# Nanobody mutations at the binding site of a DUF6984 family protein

A tryptophan on a β-strand is the most distinctive residue of the site studied here, on a DUF6984 family protein from Sphingobacterium daejeonense. Two aspartates lie nearby, and a phenylalanine sits on the adjoining loop. The binder is a nanobody. All structures and binding effects described are model predictions, with no laboratory measurement behind them.

Target sequence: MENRNLNIQEVLFVESLLKDTVEWKKYILQLRTAKIIDLNVKYCLRFLLQEYNYNDIETFGSNMLQKQVIDLDSVPVLISLDLDRNGNLYELDVWKSDFSDISINIFDTKVVVVNRH

Starting nanobody: QVQLVESGGGLVQAGGSLRLSCAASGATRYLKAMTWFRQAPGKEREFVAAVYIGDDLTTYLPSVKGRFTISRDNAKNTVYLQMSSLKPEDTAVYYCGGRPRALIDSDINNLYWGQGTQVTVSS

Computed backbone of the complex, before any changes:
């Protein structure tokens, strides 16, 4: 299992989600120094924070937010940003609700992400 | 692990109604969503409906929207599929699925699956 740096589009996308959160400054700091554990899952990001190493990776704690994007075939693509058991950034999970392939580029800056509230 | 048990299938005349249930047990706190899929003989498994735990947002296959309603009992970890205006083309084995909170690669083979319940709609 290898890790990598986030690219600029990934950073911008996750930051756009975080702006709606109470502790957004904390999470933006975590994001900007994090690496990704590459799981070969399109659009999904498993964060490895600067203060962790691979052997110290915590498990899922809680869901922080849920949003959606409507794909070209009108099927919602669901987006969740989750925290680990310590309340730190854990995972961006992107899931098309009918499990078909995602057609749009989720990280494109022109894509409109909406609240599911 | 999560166990899923479907019930409520049966034989019904076209235009009739059925209510399917899916009871989840075990490590259910790790579920993000509960879903219904269906599979007719010789066809691939087809998404029918999903409900997302937390905000209870629902999604539907377009051909069933307005006829089927997915709902969840928050206290029981049980999901229902109320089917109305049933048509012969709705005949299938209906499967309850559970999507875990841990990252999976969005492959339906990575969901928890029940054993299925047969729905047969006669003309």
């Amino acid at each position: 299992m290898e890790n990598r740096n986030l690219n600029i589009q990934e950073v911008l996308f996750v930051e756009s989600l975080l702006k709606d959160t109470v502790e957004w400054k904390k999470y933006i700091l975590q994001l900007r120094t994090a690496k990704i554990i590459d799981l070969n899952v399109k659009y999904c990001l498993r964060f490895l924070l600067q203060e962790y190493n691979y052997n110290d990776i915590e498990t899922f704690g809680s869901n922080m937010l849920q949003k959606q994007v409507i794909d070209l075939d009108s099927v919602p693509v669901l987006i969740s940003l989750d925290l680990d058991r310590n309340g730190n950034l854990y995972e961006l999970d992107v899931w098309k609700s009918d499990f078909s392939d995602i057609s749009i580029n989720i990280f494109d800056t022109k894509v409109v992400v909406v609240n599911r509230h | 692990q999560v166990q899923l048990v479907e019930s409520g299938g049966g034989l019904v005349q076209a235009g009739g109604s059925l209510r399917l249930s899916c009871a989840a047990s075990g490590a259910t706190r790790y579920l993000k969503a509960m879903t219904w899929f269906r599979q007719a003989p010789g066809k691939e498994r087809e998404f029918v409906a999903a409900v997302y735990i937390g905000d209870d947002l629902t999604t539907y296959l377009p051909s069933v929207k307005g006829r089927f309603t997915i709902s969840r009992d928050n206290a029981k970890n049980t999901v229902y599929l109320q089917m109305s205006s049933l048509k012969p083309e709705d005949t299938a084995v209906y499967y309850c699925g559970g999507r875990p909170r841990a990252l999976i690669d969005s492959d339906i083979n990575n969901l928890y699956w029940g054993q299925g319940t047969q729905v047969t709609v006669s003309s």

Each chain is numbered sequentially, without an antibody numbering scheme. Mutations are always in the binder, and each mutant is built on and compared with the current lead, initially the starting nanobody.

## Y52L+D55H+D105Y

Y52L+D55H+D105Y is predicted to be tolerated, and the current lead is unchanged. In CDR2, Tyr52 packs against target Leu78, Trp95 and Arg116, while Asp55 forms a salt bridge with that arginine. The mutant shifts, placing Leu52 against target Gln66 and letting His55 hydrogen-bond to target Asn63, which may offset the losses. CDR3 position 105 stays marginal.

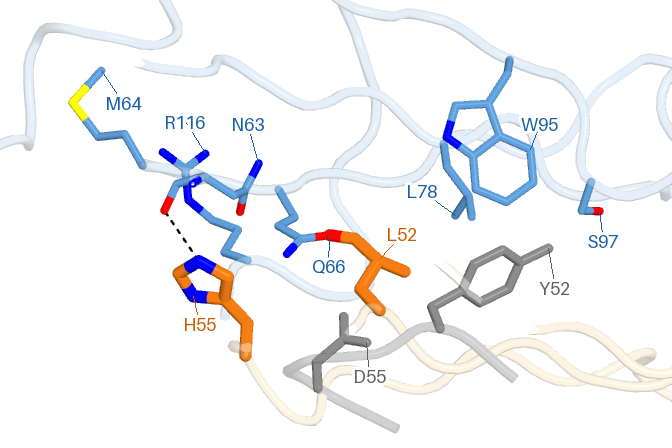
Y52L and D55H with target Asn63, Gln66, Leu78, Trp95 and Arg116, showing old side chains in gray, new ones in orange and target residues in blue. These views use one predicted model apiece and draw its polar contacts as dashes; the text follows the consensus of the predictions, so the two can differ.

## R101P+A102P

R101P+A102P scores far above the current lead and replaces it. In CDR3, Pro101 keeps the arginine's contact with target Phe60 and adds Ile57. Whereas Ala102 only grazes target Glu91, Pro102 rests on Leu39, Glu91 and Asp93 and makes a backbone hydrogen bond to Arg46. The prolines plausibly stiffen the loop in a shape that fits, though their contributions cannot be separated.

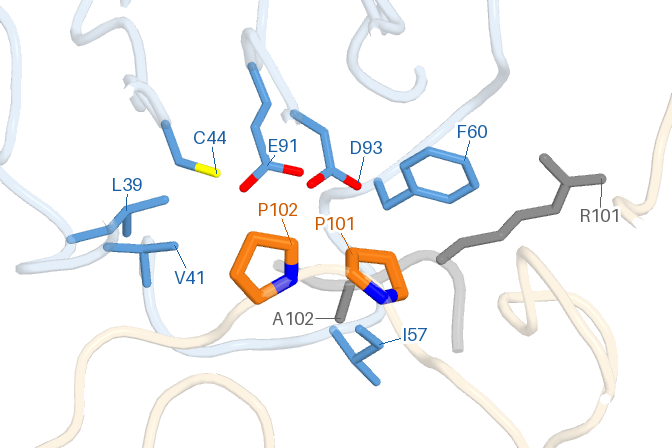
R101P and A102P with target Leu39, Ile57, Phe60, Glu91 and Asp93.

## I108V

I108V is predicted to be damaging and is dropped. Ile108 in CDR3 packs against target Val41, but valine, one carbon shorter, holds no consistent contact. This hydrophobic patch appears to need the longer reach.

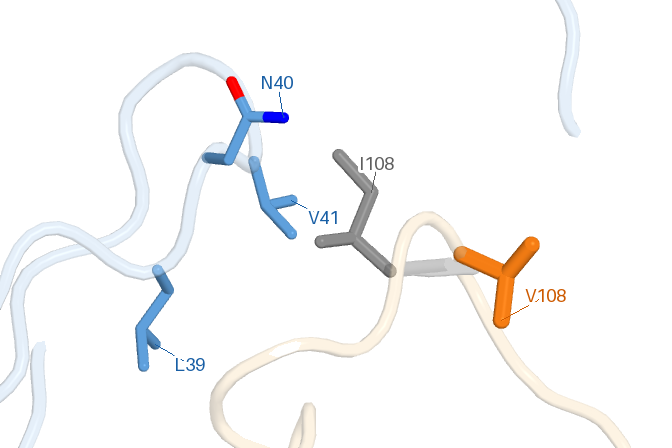
I108V with target Leu39, Asn40 and Val41.

## T35N+P101F+L103Y

T35N+P101F+L103Y scores far below the current lead. In CDR1, Asn35 retains the threonine's contact with target Phe99 and adds a hydrogen bond to the Ser97 backbone. However, the nanobody shifts and both CDR3 positions leave target Ile57, with Phe101 keeping Phe60 and Tyr103 moving to Leu39. The added bulk may displace the loop, but no single mutation can be blamed.

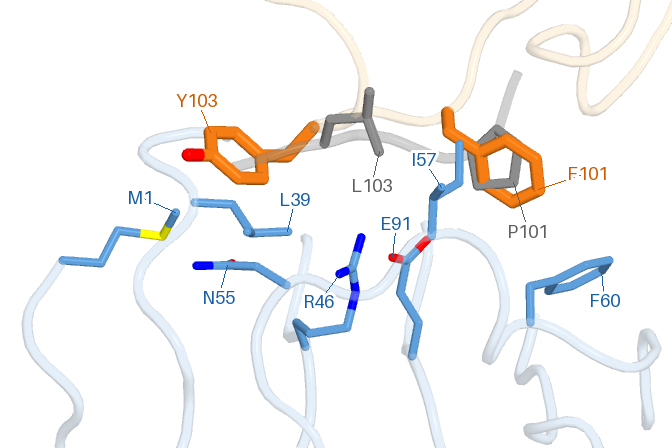
L103Y and P101F with target Leu39, Ile57 and Phe60.

## R99N

R99N is predicted to be severely damaging. Binder Arg99 in CDR3 forms a salt bridge with target Asp93 and lies against target Trp95 and Phe99. With the short, neutral asparagine, the model cannot place the nanobody reliably. Arginine's combination of length and charge probably suits this acidic and aromatic surface.

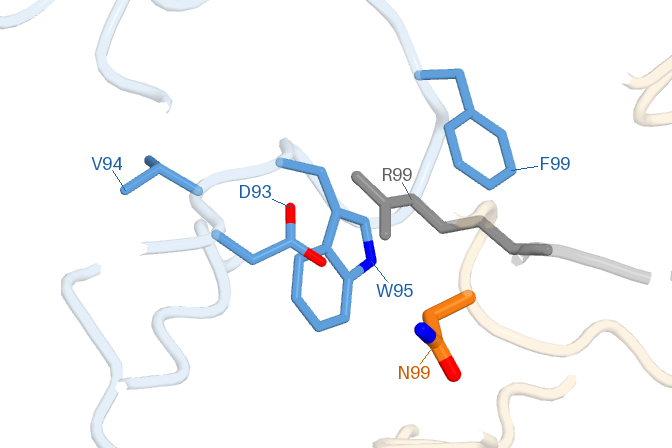
R99N with target Asp93, Trp95 and Phe99.

## L111F

L111F scores below the current lead. Leu111 in CDR3 touches target Phe99, and phenylalanine reaches Trp95 as well. The nanobody moves, however, and its Lys32 loses contact with target Ser80 and Trp95. The larger ring seems to gain packing at its neighbors' expense.

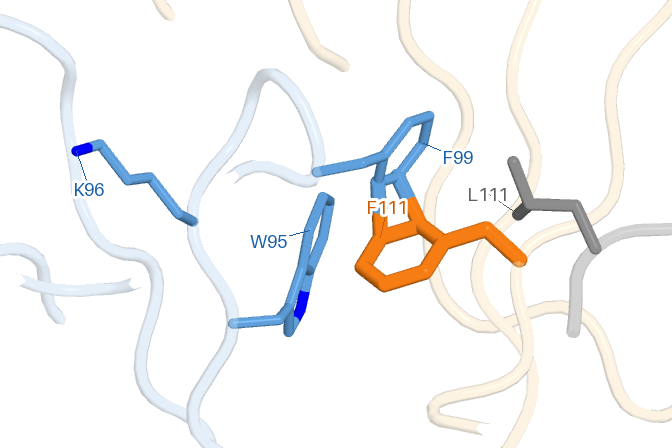
L111F with target Trp95, Lys96 and Phe99.

## P101Y

P101Y is predicted to be tolerated but is not carried forward. Tyr101 keeps target Phe60, trades Ile57 for Asn63 and Asp82, and hydrogen-bonds to Gln66. In the shifted complex, binder Lys32 loses its salt bridge to Asp82, so gains and losses may cancel.

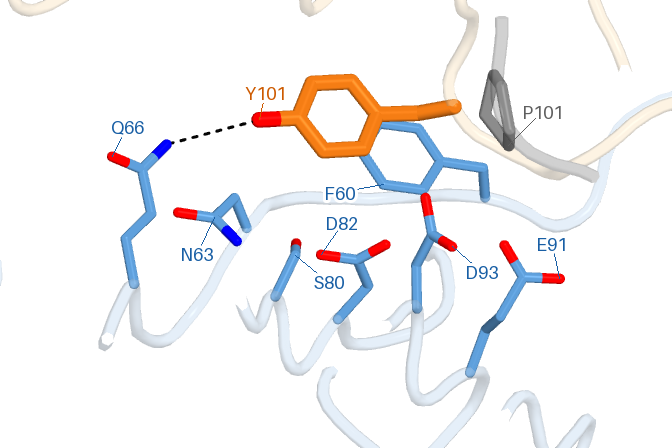
P101Y with target Phe60, Asn63, Gln66 and Asp82.

## P100A+I104L

The mutant P100A+I104L scores below the current lead. Neither proline nor alanine at CDR3 position 100 engages the target consistently. Ile104 contacts target Met1, Ile37, Leu39, Tyr54 and Asn55, whereas Leu104 retains only Leu39. Either this reduced packing or a looser loop without the proline could account for the decline.

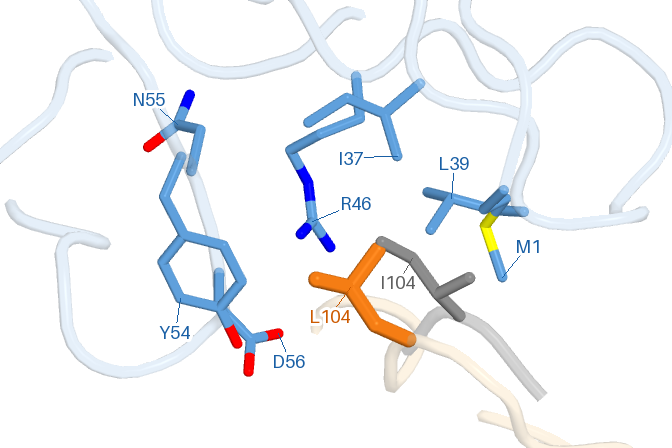
I104L with target Met1, Ile37, Leu39, Tyr54 and Asn55.

## P102L+L103I

P102L+L103I scores level with the current lead, which stays in place. In a shifted complex, Leu102 keeps target Leu39, Glu91 and the backbone bond to Arg46, exchanges Asp93 for Cys44, and adds a backbone bond to Glu91. Ile103 only brushes target Ile57, which the leucine packs against. Proline is apparently not the only workable residue at 102.

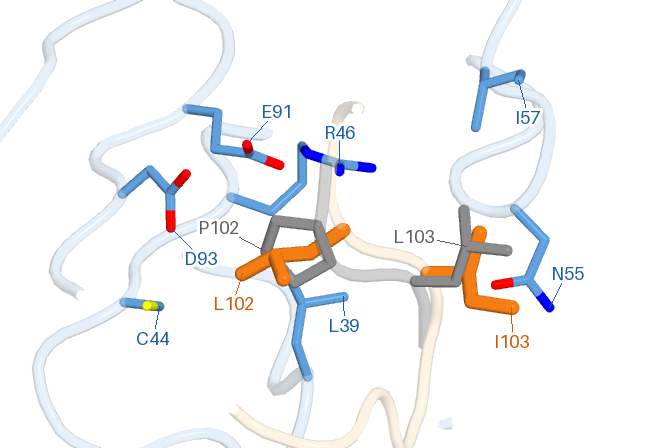
P102L and L103I with target Leu39, Cys44, Arg46, Ile57 and Glu91.

## G54V

G54V is predicted to be strongly advantageous and becomes the current lead. Gly54 in CDR2 has no stable contact, whereas valine packs against target Asn63. Binder Tyr30 also gains target Phe60, although some contacts elsewhere lapse. A compact side chain may fill a gap and steady the loop.

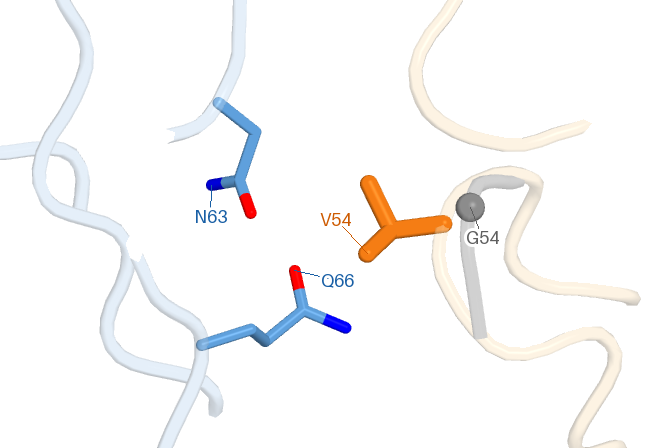
G54V with target Asn63 and Gln66.

## K32R+I104L

K32R+I104L scores far below the current lead. Lys32 in CDR1 pairs with target Asp82 and Asp93 and lies against Trp95, but in the shifted complex Arg32 merely skims Phe60. Position 104 moves from target Leu39 to Ile57. The lost salt bridges are a likely cause, although this pair does not isolate them.

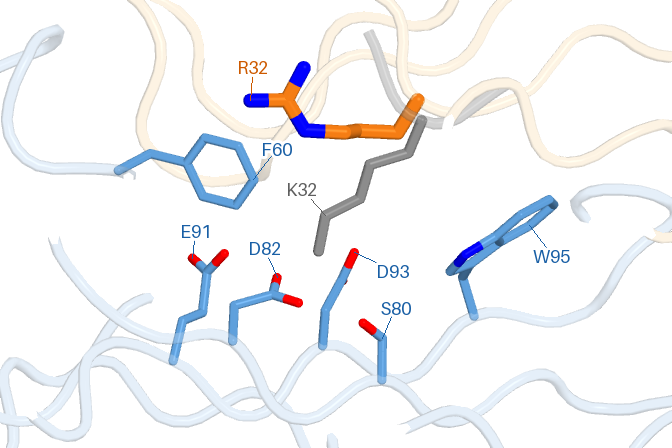
K32R with target Phe60, Asp82, Asp93 and Trp95.

## P102V+L103W+N109W

Together, P102V+L103W+N109W are predicted to be highly damaging. Val102 keeps most of the proline's contacts and adds target Leu39 and Val41. Position 103 remains marginal, and Trp109, also in CDR3, meets target Phe99 as the asparagine does. These local contacts do not explain the drop, but binder Arg29, Tyr30 and Val54 all lose interactions elsewhere.

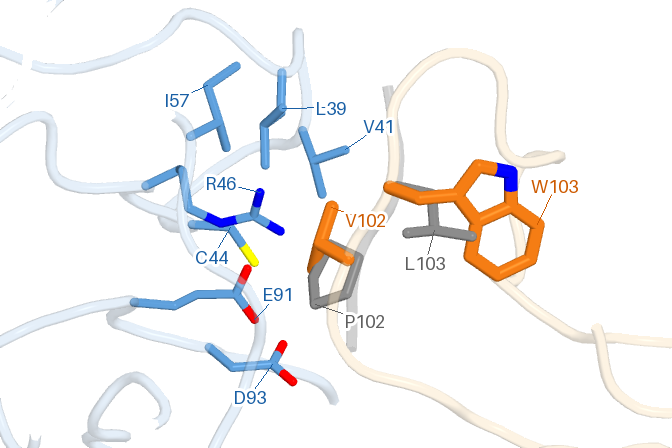
P102V and L103W with target Leu39, Val41, Cys44, Arg46 and Glu91.

## K32N+P101W

K32N+P101W scores below the current lead. Asn32 forfeits the lysine's salt bridges and scarcely reaches target Trp95. As the nanobody shifts, Trp101 keeps target Phe60 and trades Ile57 for Asn63 and Asp82. A neutral ring beside that aspartate is probably a poor substitute for a positive charge.

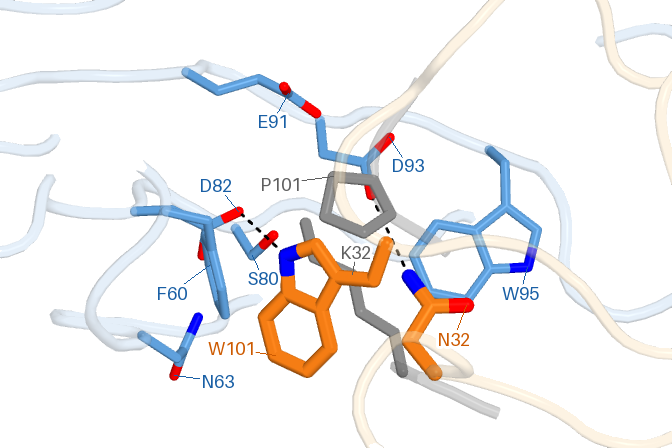
P101W and K32N with target Phe60, Asn63, Asp82, Asp93 and Trp95.

## T35I+R99I

T35I+R99I is predicted to be very damaging. Ile35 still touches target Phe99, and binder Ile99 preserves the arginine's packing against target Trp95 and Phe99. The salt bridge to target Asp93 disappears, however, and the nanobody shifts. Alongside R99N, this suggests that the charge matters, though T35I may contribute.

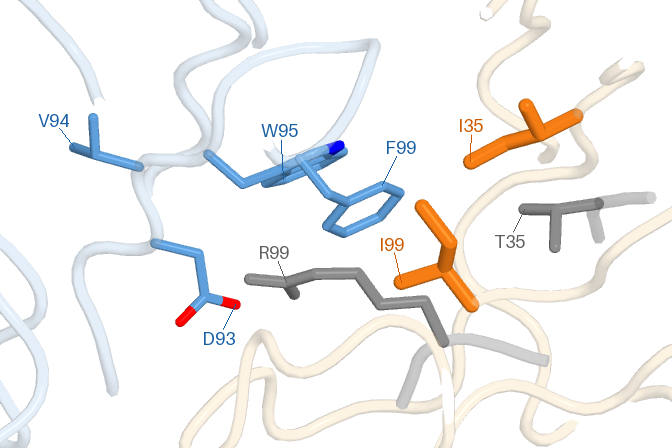
R99I and T35I with target Asp93, Trp95 and Phe99.

## Y52L+L57I+Y112D

Y52L+L57I+Y112D scores far below the current lead. Before mutation, Tyr52 packs against target Leu78 and hydrogen-bonds to the Ser97 backbone, Leu57 in CDR2 rests on target Arg116 and His117, and Tyr112 in CDR3 grazes target Ile57. The mutant yields no trustworthy complex. Because Y52L is tolerated in an earlier combination, the cause remains unresolved.

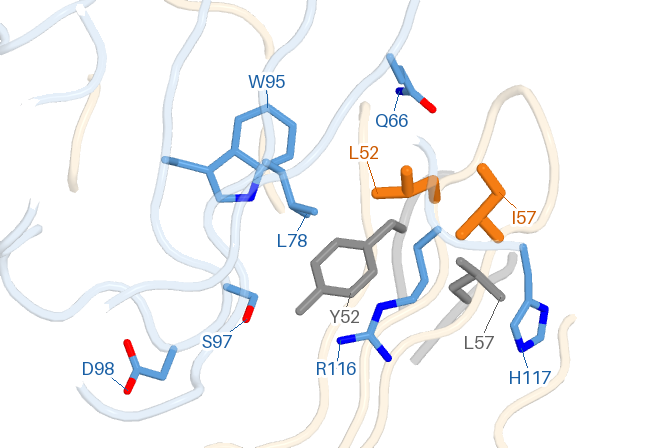
Y52L and L57I with target Leu78, Ser97, Arg116 and His117.

## K32R

K32R alone is predicted to be severely damaging. Arginine keeps the salt bridges to target Asp82 and Asp93 but loses the lysine's packing against Trp95. Binder Tyr30 and Tyr52 also lose hydrogen bonds to target Glu58 and the Ser97 backbone, respectively. Charge therefore seems insufficient, and the broader guanidinium group may fit less well than lysine's slim tip.

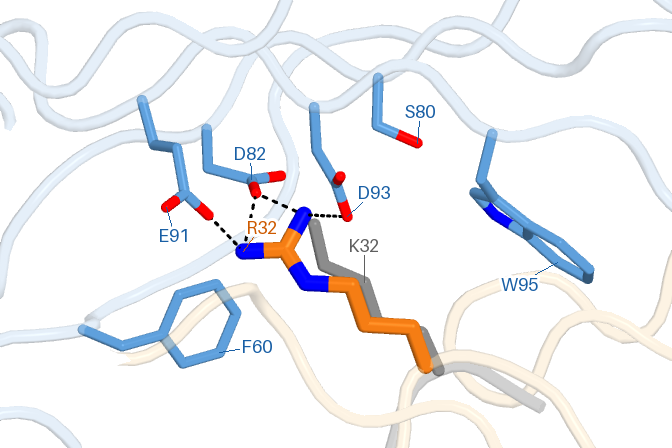
K32R with target Asp82, Asp93 and Trp95.

## V54A+L103V+S106G

V54A+L103V+S106G scores above the current lead and replaces it. Ala54 keeps target Asn63 and adds Gln66. In CDR3, Val103 and Gly106 only lightly touch the target loop spanning Leu39 to Val41, but binder Pro102 gains Val41 and Asp105 forms a backbone-to-backbone hydrogen bond with Leu39. Smaller residues may let the loops settle closer, although the benefit belongs to the set.

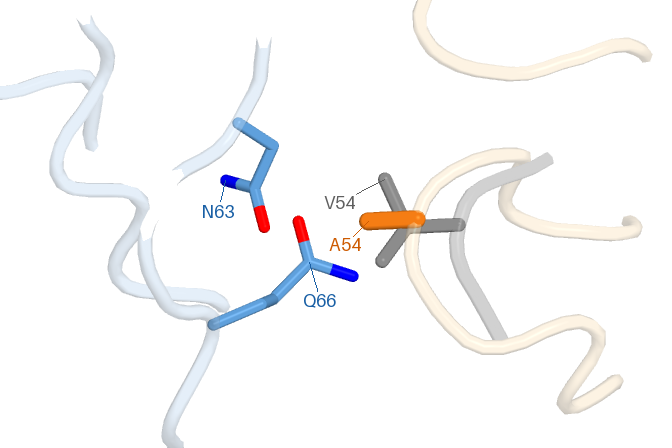
V54A with target Asn63 and Gln66.

## A33I+I108W

A33I+I108W is predicted to be strongly damaging and is dropped. In CDR1, Ala33 barely reaches target Phe99, whereas Ile33 packs against Trp95. Ile108 sits against target Val41, Val94 and Trp95, and tryptophan abandons these for Phe99. The indole may be too large for that patch, but A33I could share responsibility.

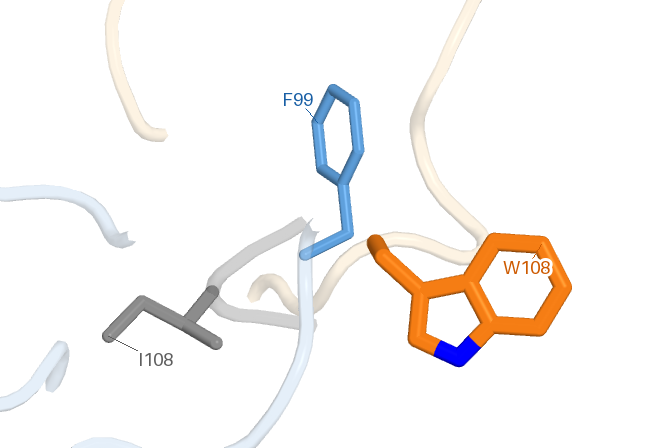
I108W with target Phe99, with the old binder overlaid on the new pose.

## The final design and what the target favors

The best design carries G54A+R101P+A102P+L103V+S106G. It scores far above the starting nanobody, and its interface is predicted with confidence.

Final nanobody: QVQLVESGGGLVQAGGSLRLSCAASGATRYLKAMTWFRQAPGKEREFVAAVYIADDLTTYLPSVKGRFTISRDNAKNTVYLQMSSLKPEDTAVYYCGGRPPPVIDGDINNLYWGQGTQVTVSS

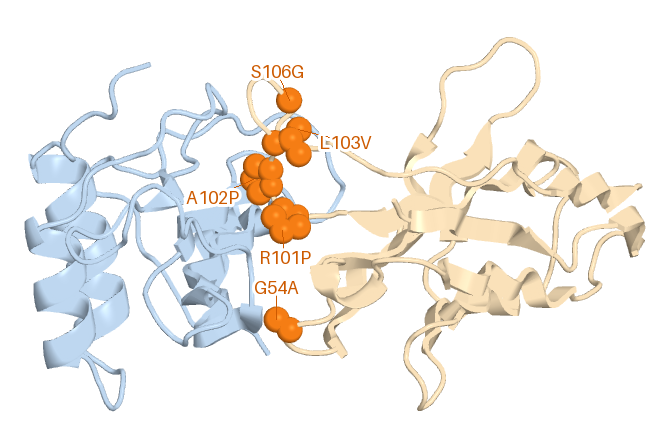
The whole final complex, with the target in pale blue, the binder in pale orange and side chains that differ from the start as orange spheres.

The predictions favor long, positive side chains facing target Asp82, Asp93 and Trp95, specifically lysine at binder position 32 and arginine at 99. Around this core, binder Phe37, Phe47 and Leu111 pack against target Phe99, and binder Ile108 covers the patch at target Val41. A small side chain, alanine or valine, is preferred to glycine at binder position 54, beside target Asn63. Prolines at binder positions 101 and 102 suit the surface around target Phe60 and Glu91, although tyrosine at 101 and leucine at 102 (with L103I) are tolerated.

The predictions argue against removing either core charge, swapping Lys32 for arginine, shortening Ile108 or enlarging Leu111 to phenylalanine. No mutant that adds an aromatic residue to CDR3 scores above its parent, which suggests that this site favors a close fit over extra bulk.